# Minibinder design against the dinitrogenase iron-molybdenum cofactor biosynthesis domain-containing protein from Methanocella

Target sequence: MTRLAAPVSSPEGPGSTVSDHFAMSEDFAILEAEGDRIVSIEFAHNEKADDTKAAEFIADKGVEVVLAGRIGSCMTRIFHERGIKIFCGAEGTVEEAFKQYVAGRLMEVSPNPYQL

Starting binder: SPNLSFDEYMELIRPVLGYTLDLILRHIRAGQIDEAMSRKFIRLAVFNAFEDDPHVSPELKERFAQRYWEIYRDEILRAIGENQ

A model of the two together, with the target as the first chain:
Amino acid sequence: MTRLAAPVSSPEGPGSTVSDHFAMSEDFAILEAEGDRIVSIEFAHNEKADDTKAAEFIADKGVEVVLAGRIGSCMTRIFHERGIKIFCGAEGTVEEAFKQYVAGRLMEVSPNPYQL
Amino acid sequence: SPNLSFDEYMELIRPVLGYTLDLILRHIRAGQIDEAMSRKFIRLAVFNAFEDDPHVSPELKERFAQRYWEIYRDEILRAIGENQ
């Protein structure tokens, strides 16, 4: 079982659209997955706050992976400090983003601080 | 810094784009991405690098992405050809 998070524009189930700008999202899909199959999707709401608080909110959900459109260095640092992997370039719905992730079509943001 | 030249910005993000090239080549060799996706990865790396910087316009980011595609294009296309 892998727990994943993705920012969404509104919580509408597997058809929820992944938000393009991570830091501006107040709603997040929390996925439980087994291999290439989504087992469950739940939603979490976090009232808009700074990038640090948003990233800590998601990290506190115990997610192992974040799926994102674009993501900045502040949130990236926090997730990596918590051992959370980040895959960016996600497009479309949460279900479509998960399929992109499984297919190896999302770009993993380097955990290496020398990604300079 | 808002006073950097085009070439200075290009140099600033070169390490991130170099790492991105290595990632692209690994995905190509695994049969996971094609040319179109490789260009998307380059664009995404550029946009992520400046996501927190409101002084770098979307138009300027597109120019950086196009320039890095031109720099890496031959190596990427060669890798795609070798994977076939």

All structures and outcomes here were computed by a predictive model rather than measured, and real binding may differ.

## Helix 1 and the edges of the interface

The first step, Y19I in binder helix 1, left the ranking essentially unchanged. Tyrosine had rested against target S110, whereas the shorter isoleucine only grazed S110 and N112. The ring's contact apparently contributed little, and the starting design remained the incumbent.

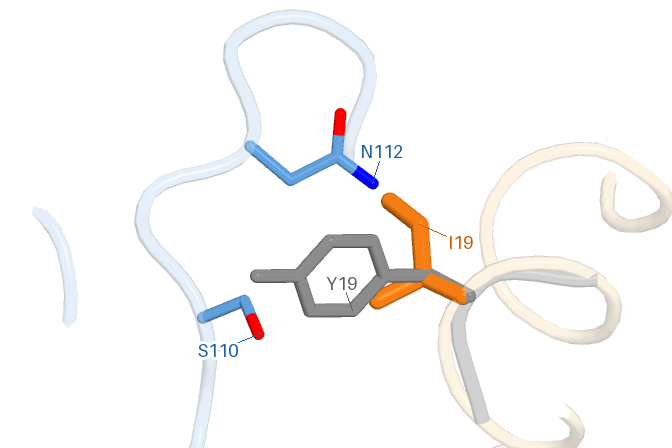
Y19I beside target S110 and N112, with the old side chain in gray, the new one in orange and target residues in blue. The close-ups each come from a single predicted structure, whose polar contacts are dashed; some don't hold up in repeat predictions, and the text doesn't count them.

K40Y, in helix 2, ranked lower and was dropped. The lysine had formed a salt bridge with target E91. Tyrosine hydrogen-bonded to that glutamate and lay against target G89, but a neutral hydroxyl was probably a poor substitute for a positive charge.

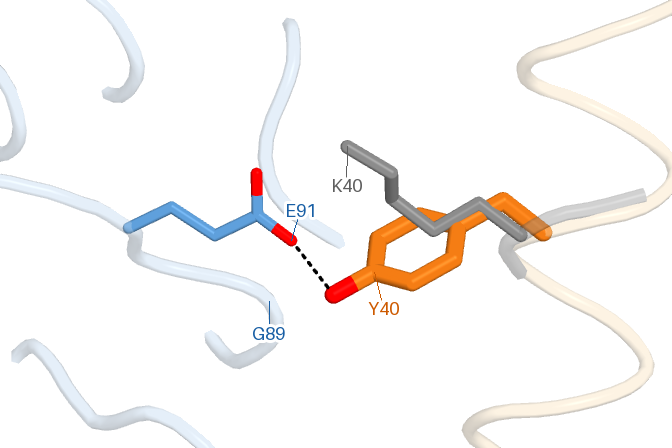
K40Y with target G89 and E91.

The calculation was indifferent to Q32W, in the loop between binder helices 1 and 2, so glutamine stayed. Both residues touched target G104 and made a backbone hydrogen bond to target R105. The large indole ring found no additional partner.

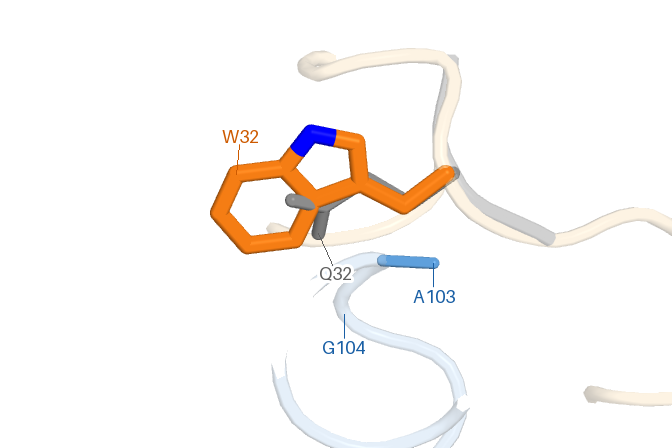
Q32W next to target A103 and G104.

P15L had no appreciable predicted effect and was not kept. This helix 1 proline had been at the fringe of target Q115, and leucine came only marginally within reach of P113. Binder E51 lost a hydrogen bond to target H21, with no evident net cost.

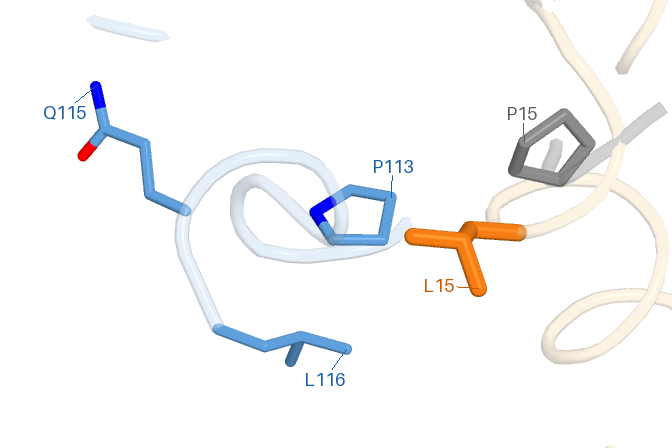
P15L near target P113, Q115 and L116.

Shortening another helix 1 side chain with L23V also left the design level with the incumbent. Leucine had leaned on target M107, while valine merely brushed M107 and E108. The bond from binder E51 to target H21 again disappeared. Neither contact seemed essential, but nothing was gained and leucine remained.

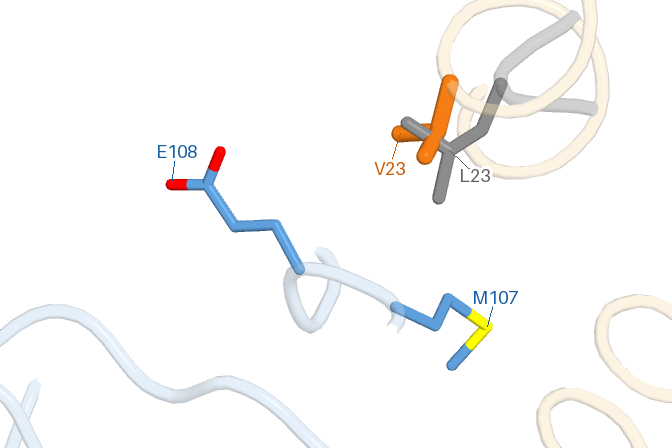
L23V with target M107 and E108.

For V16H, also in helix 1, the predicted effect was negative. Valine had scarcely reached target Q115, whereas histidine settled against P113, and farther away binder E51 lost its nonpolar contact with target R70. A polar ring may have fitted poorly here, though the contacts gave no clear reason. The mutation was discarded.

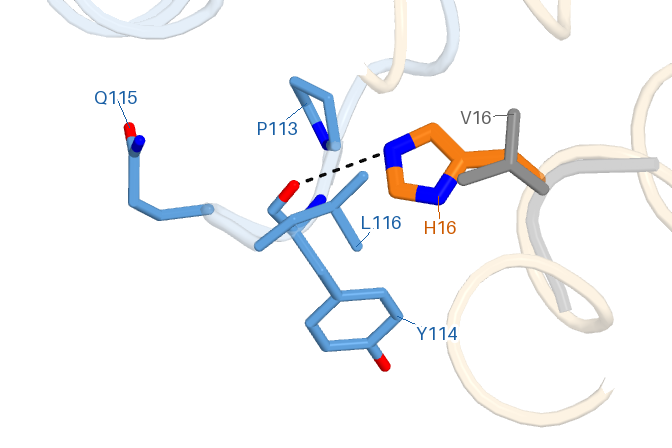
V16H alongside target P113, Y114, Q115 and L116.

## Helix 2 and the loop leading into it

M37L ranked higher and became the incumbent. Both side chains lay against target R105, so the gain did not come from a new partner. Leucine is branched and less flexible than methionine, and may have offered a better-defined surface to the arginine's aliphatic stretch. Binder E51 lost its nonpolar contact with target R70 here too, so that loss was compatible with an improvement.

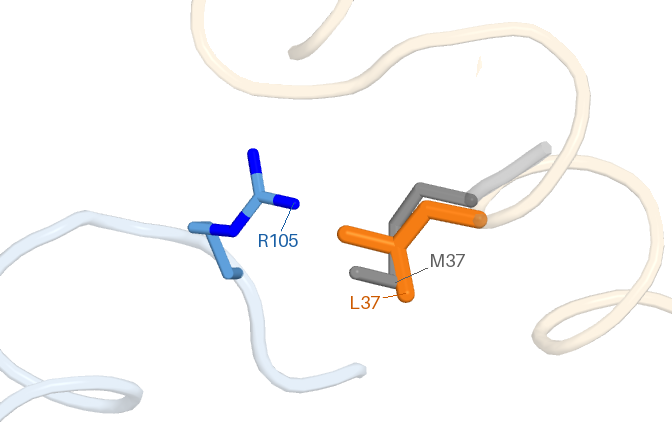
M37L beside target R105.

The calculation disfavored F41Y, which was set aside. This helix 2 phenylalanine sat against target R105, L106 and M107. Tyrosine kept all three and added a hydrogen bond to the R105 backbone, while binder L44 and F50 gained contacts with target C88 and L116, respectively. The longer contact list did not help, possibly because removing the hydroxyl from water cost more than its bond returned.

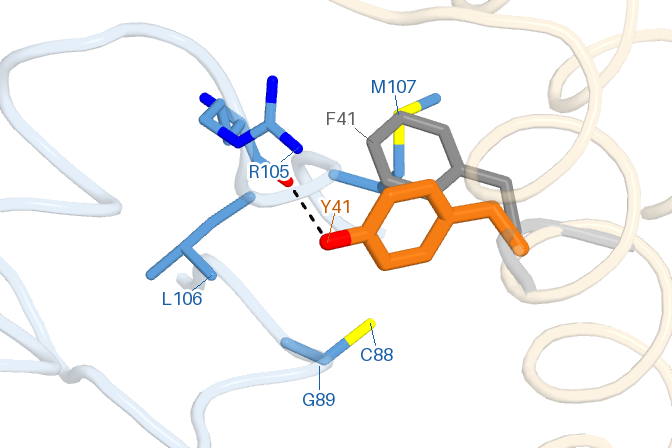
F41Y among target C88, G89, R105, L106 and M107.

K40M ranked far lower and was rejected. In the incumbent, the lysine lay across target G89 and E91, hydrogen-bonding to the backbone of the first and forming a salt bridge with the second. With methionine, the model could not place the binder reliably, so no new contacts could be read. Methionine has a similar shape but no charged tip, which pointed to the ammonium group as the important part.

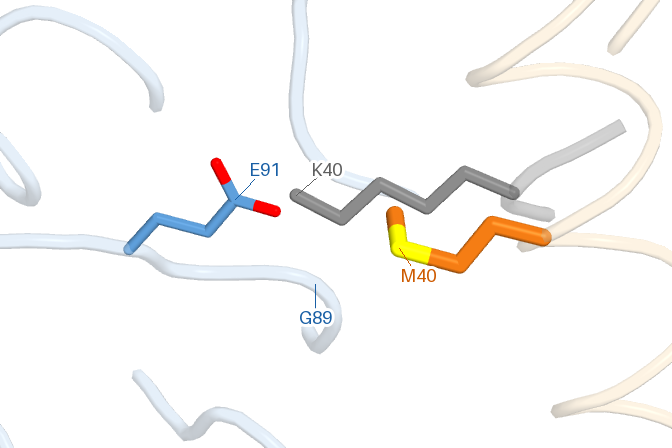
K40M with target G89 and E91.

A negative predicted effect ruled out Q32F. Phenylalanine only skimmed target G104 and R105, and the loop's backbone hydrogen bond to R105 was gone. Binder H27 also let go of G104 and binder Y19 of target V109, although binder E51 regained its nonpolar contact with target R70. The loop seemed to have loosened, but since tryptophan had been tolerated earlier, bulk alone was an unlikely cause.

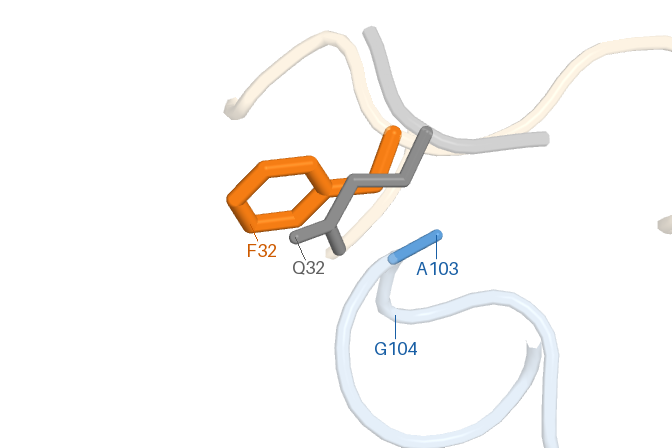
Q32F near target A103 and G104.

F41W was favored by the calculation and joined M37L in the incumbent. Tryptophan met the same target residues as phenylalanine: R105, L106 and M107. Nearby, binder L44 picked up target R70 and C88, while it and binder K40 gave up nonpolar contact with target G89. The broader ring plausibly covered this patch more fully, without carrying tyrosine's hydroxyl into it.

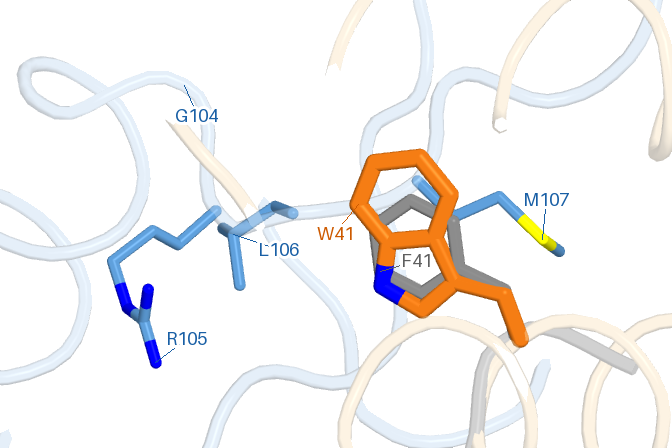
F41W with target G104, R105, L106 and M107.

## Around target R70, G89 and the G104–M107 loop

The next step, F47L in helix 2, neither raised nor lowered the ranking appreciably. Leucine took over the phenylalanine's contact with target R70, suggesting that a nonpolar side chain sufficed and aromaticity was optional. The incumbent kept F47.

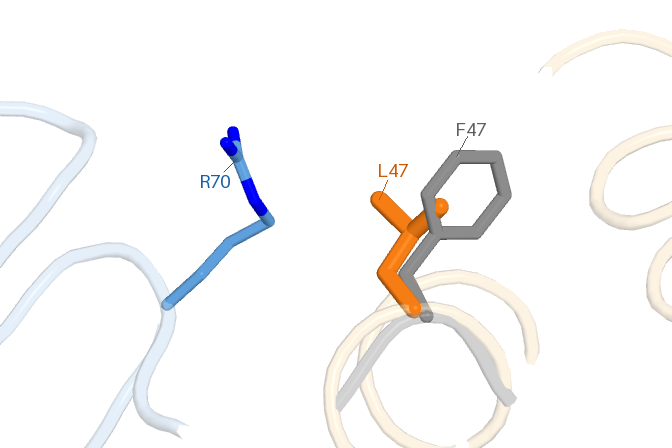
F47L beside target R70.

K40R came out even with the incumbent and was not adopted. Arginine preserved both the hydrogen bond to the target G89 backbone and the salt bridge with E91, and it also lay against both residues. Of the replacements tried here, it alone kept the positive charge and it alone was tolerated.

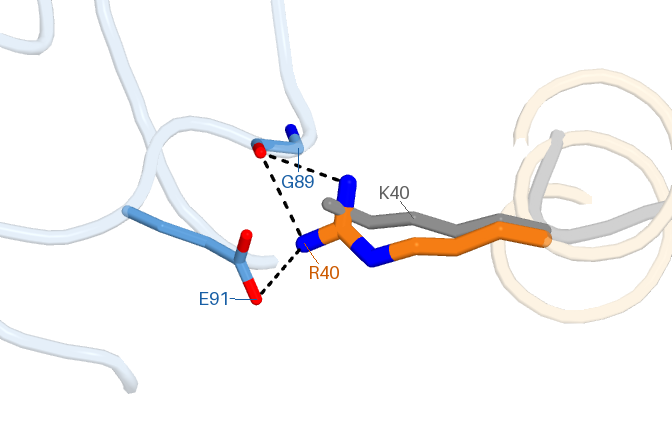
K40R next to target G89 and E91.

With L44Y the design ranked lower, and leucine was retained. This helix 2 residue had nestled among target R70, C88 and M107; tyrosine exchanged R70 for G89. Binder Y19 and K40 lost their hydrogen bonds to the backbones of target E108 and G89, and binder L23 came away from M107. Losses on both helices suggested that the larger ring had shifted how the binder sat.

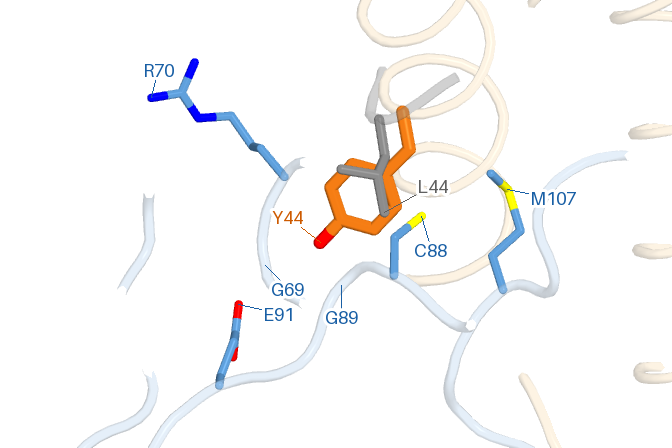
L44Y among target G69, R70, C88, G89, E91 and M107.

At the same position, the predicted effect of L44I was negligible, and the incumbent stood. Isoleucine held target C88 and M107 but not R70, while binder K40 gained contact with target G89. An aliphatic residue of the same volume appeared to serve equally well.

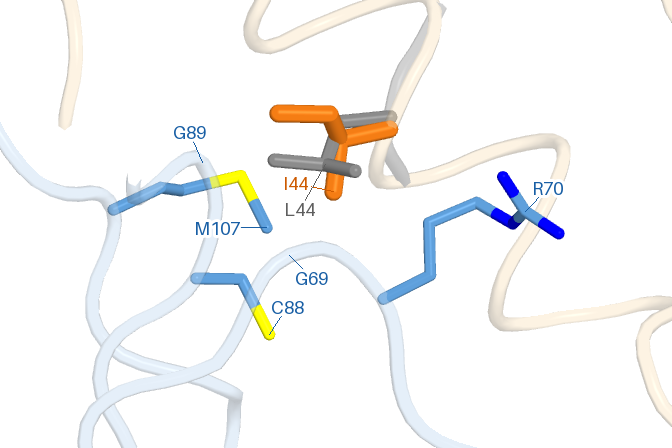
L44I with target G69, R70, C88, G89 and M107.

Q32T was neither favored nor disfavored, and was not carried forward. Threonine kept the loop's backbone hydrogen bond to target R105 but gave up contact with G104. Binder H27 also lost G104, and binder K40 lost its hydrogen bond to target G89. None of these interactions appeared indispensable.

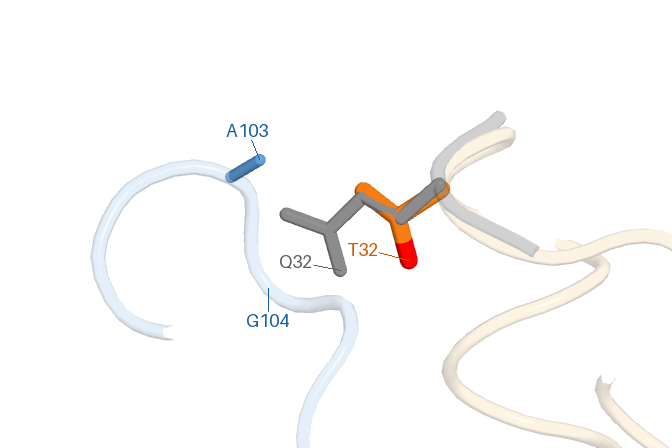
Q32T beside target A103 and G104.

L44A was disfavored and dropped. Where leucine had reached target R70, C88 and M107, alanine made only a faint contact with M107. Binder Y19, K40 and N48 lost their hydrogen bonds to the backbones of target E108, G89 and I71, respectively. Together with the tyrosine and isoleucine results, this suggested a space best filled by a side chain of leucine's size.

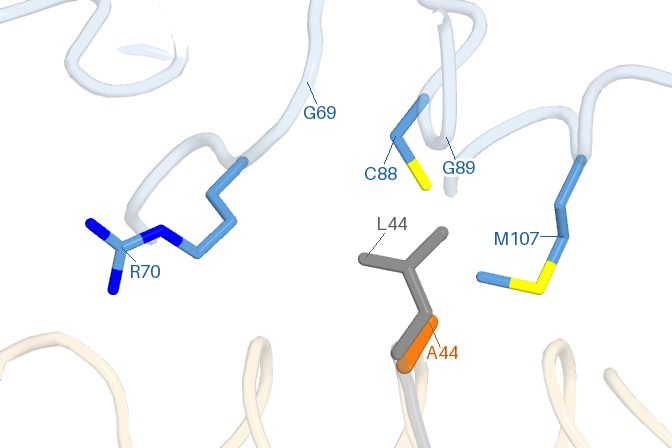
L44A near target G69, R70, C88, G89 and M107.

The neighboring mutation A45I ranked below the incumbent and was not kept. Alanine had only just reached target M107, and isoleucine pressed against it. However, binder L23 lost M107, and binder Y19 and K40 again lost their hydrogen bonds to the target backbone. The added bulk probably crowded the methionine instead of filling a vacancy.

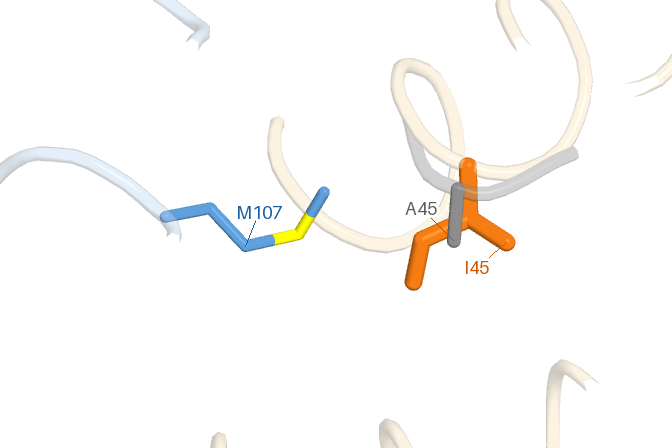
A45I beside target M107.

Q32I made no real difference to the ranking, so glutamine stayed. Isoleucine kept both the contact with target G104 and the backbone hydrogen bond to R105. Binder L44 gained target G89, while binder L23 lost M107 and binder H27 lost G104. Every tolerated residue at position 32 had kept the R105 bond and phenylalanine had not, which made that bond a likelier explanation than the H27 contact.

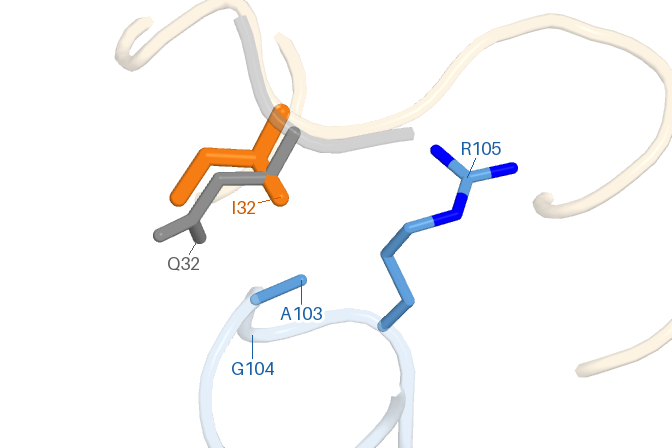
Q32I with target A103, G104 and R105.

## The resulting design and the target's preferences

The best design carried M37L and F41W. It ranked far higher than the starting binder, and its interface was predicted with confidence.

Final binder: SPNLSFDEYMELIRPVLGYTLDLILRHIRAGQIDEALSRKWIRLAVFNAFEDDPHVSPELKERFAQRYWEIYRDEILRAIGENQ

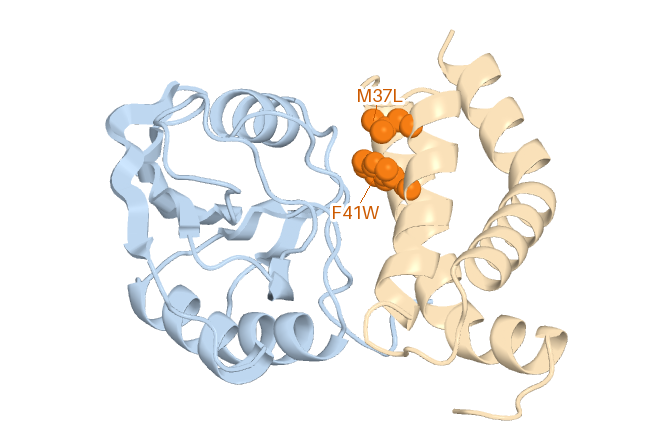
The whole final complex, with the target in pale blue, the binder in pale orange and the side chains that differ from the start as orange spheres.

The predictions favored an interface carried by binder helix 2, with leucine at 37 against target R105 and tryptophan at 41 across target R105, L106 and M107. Position 40 needed a positive charge, lysine or arginine, facing target E91. Position 44 called for leucine or isoleucine against target C88 and M107, and position 45 did better with small alanine than with isoleucine. Either phenylalanine or leucine at 47 could cover target R70.

Binder positions 15, 19 and 23 tolerated the aliphatic replacements tried, and position 32 accepted varied side chains when its backbone bond to target R105 survived. Binder N48, E51 and D52 engaged the target's R70–C74 stretch but were never mutated, so their importance remained untested, as did the cost of binder D52 lying near the like-charged target D51.

The calculation argued against a neutral residue at binder position 40, tyrosine at 41, a much larger or smaller side chain at 44, added bulk at 45, histidine at 16 and phenylalanine at 32. Overall, it favored keeping the charge pair with target E91 and refining the nonpolar fit along target R105–M107, where the shape of an existing contact seemed to matter more than an extra hydrogen bond.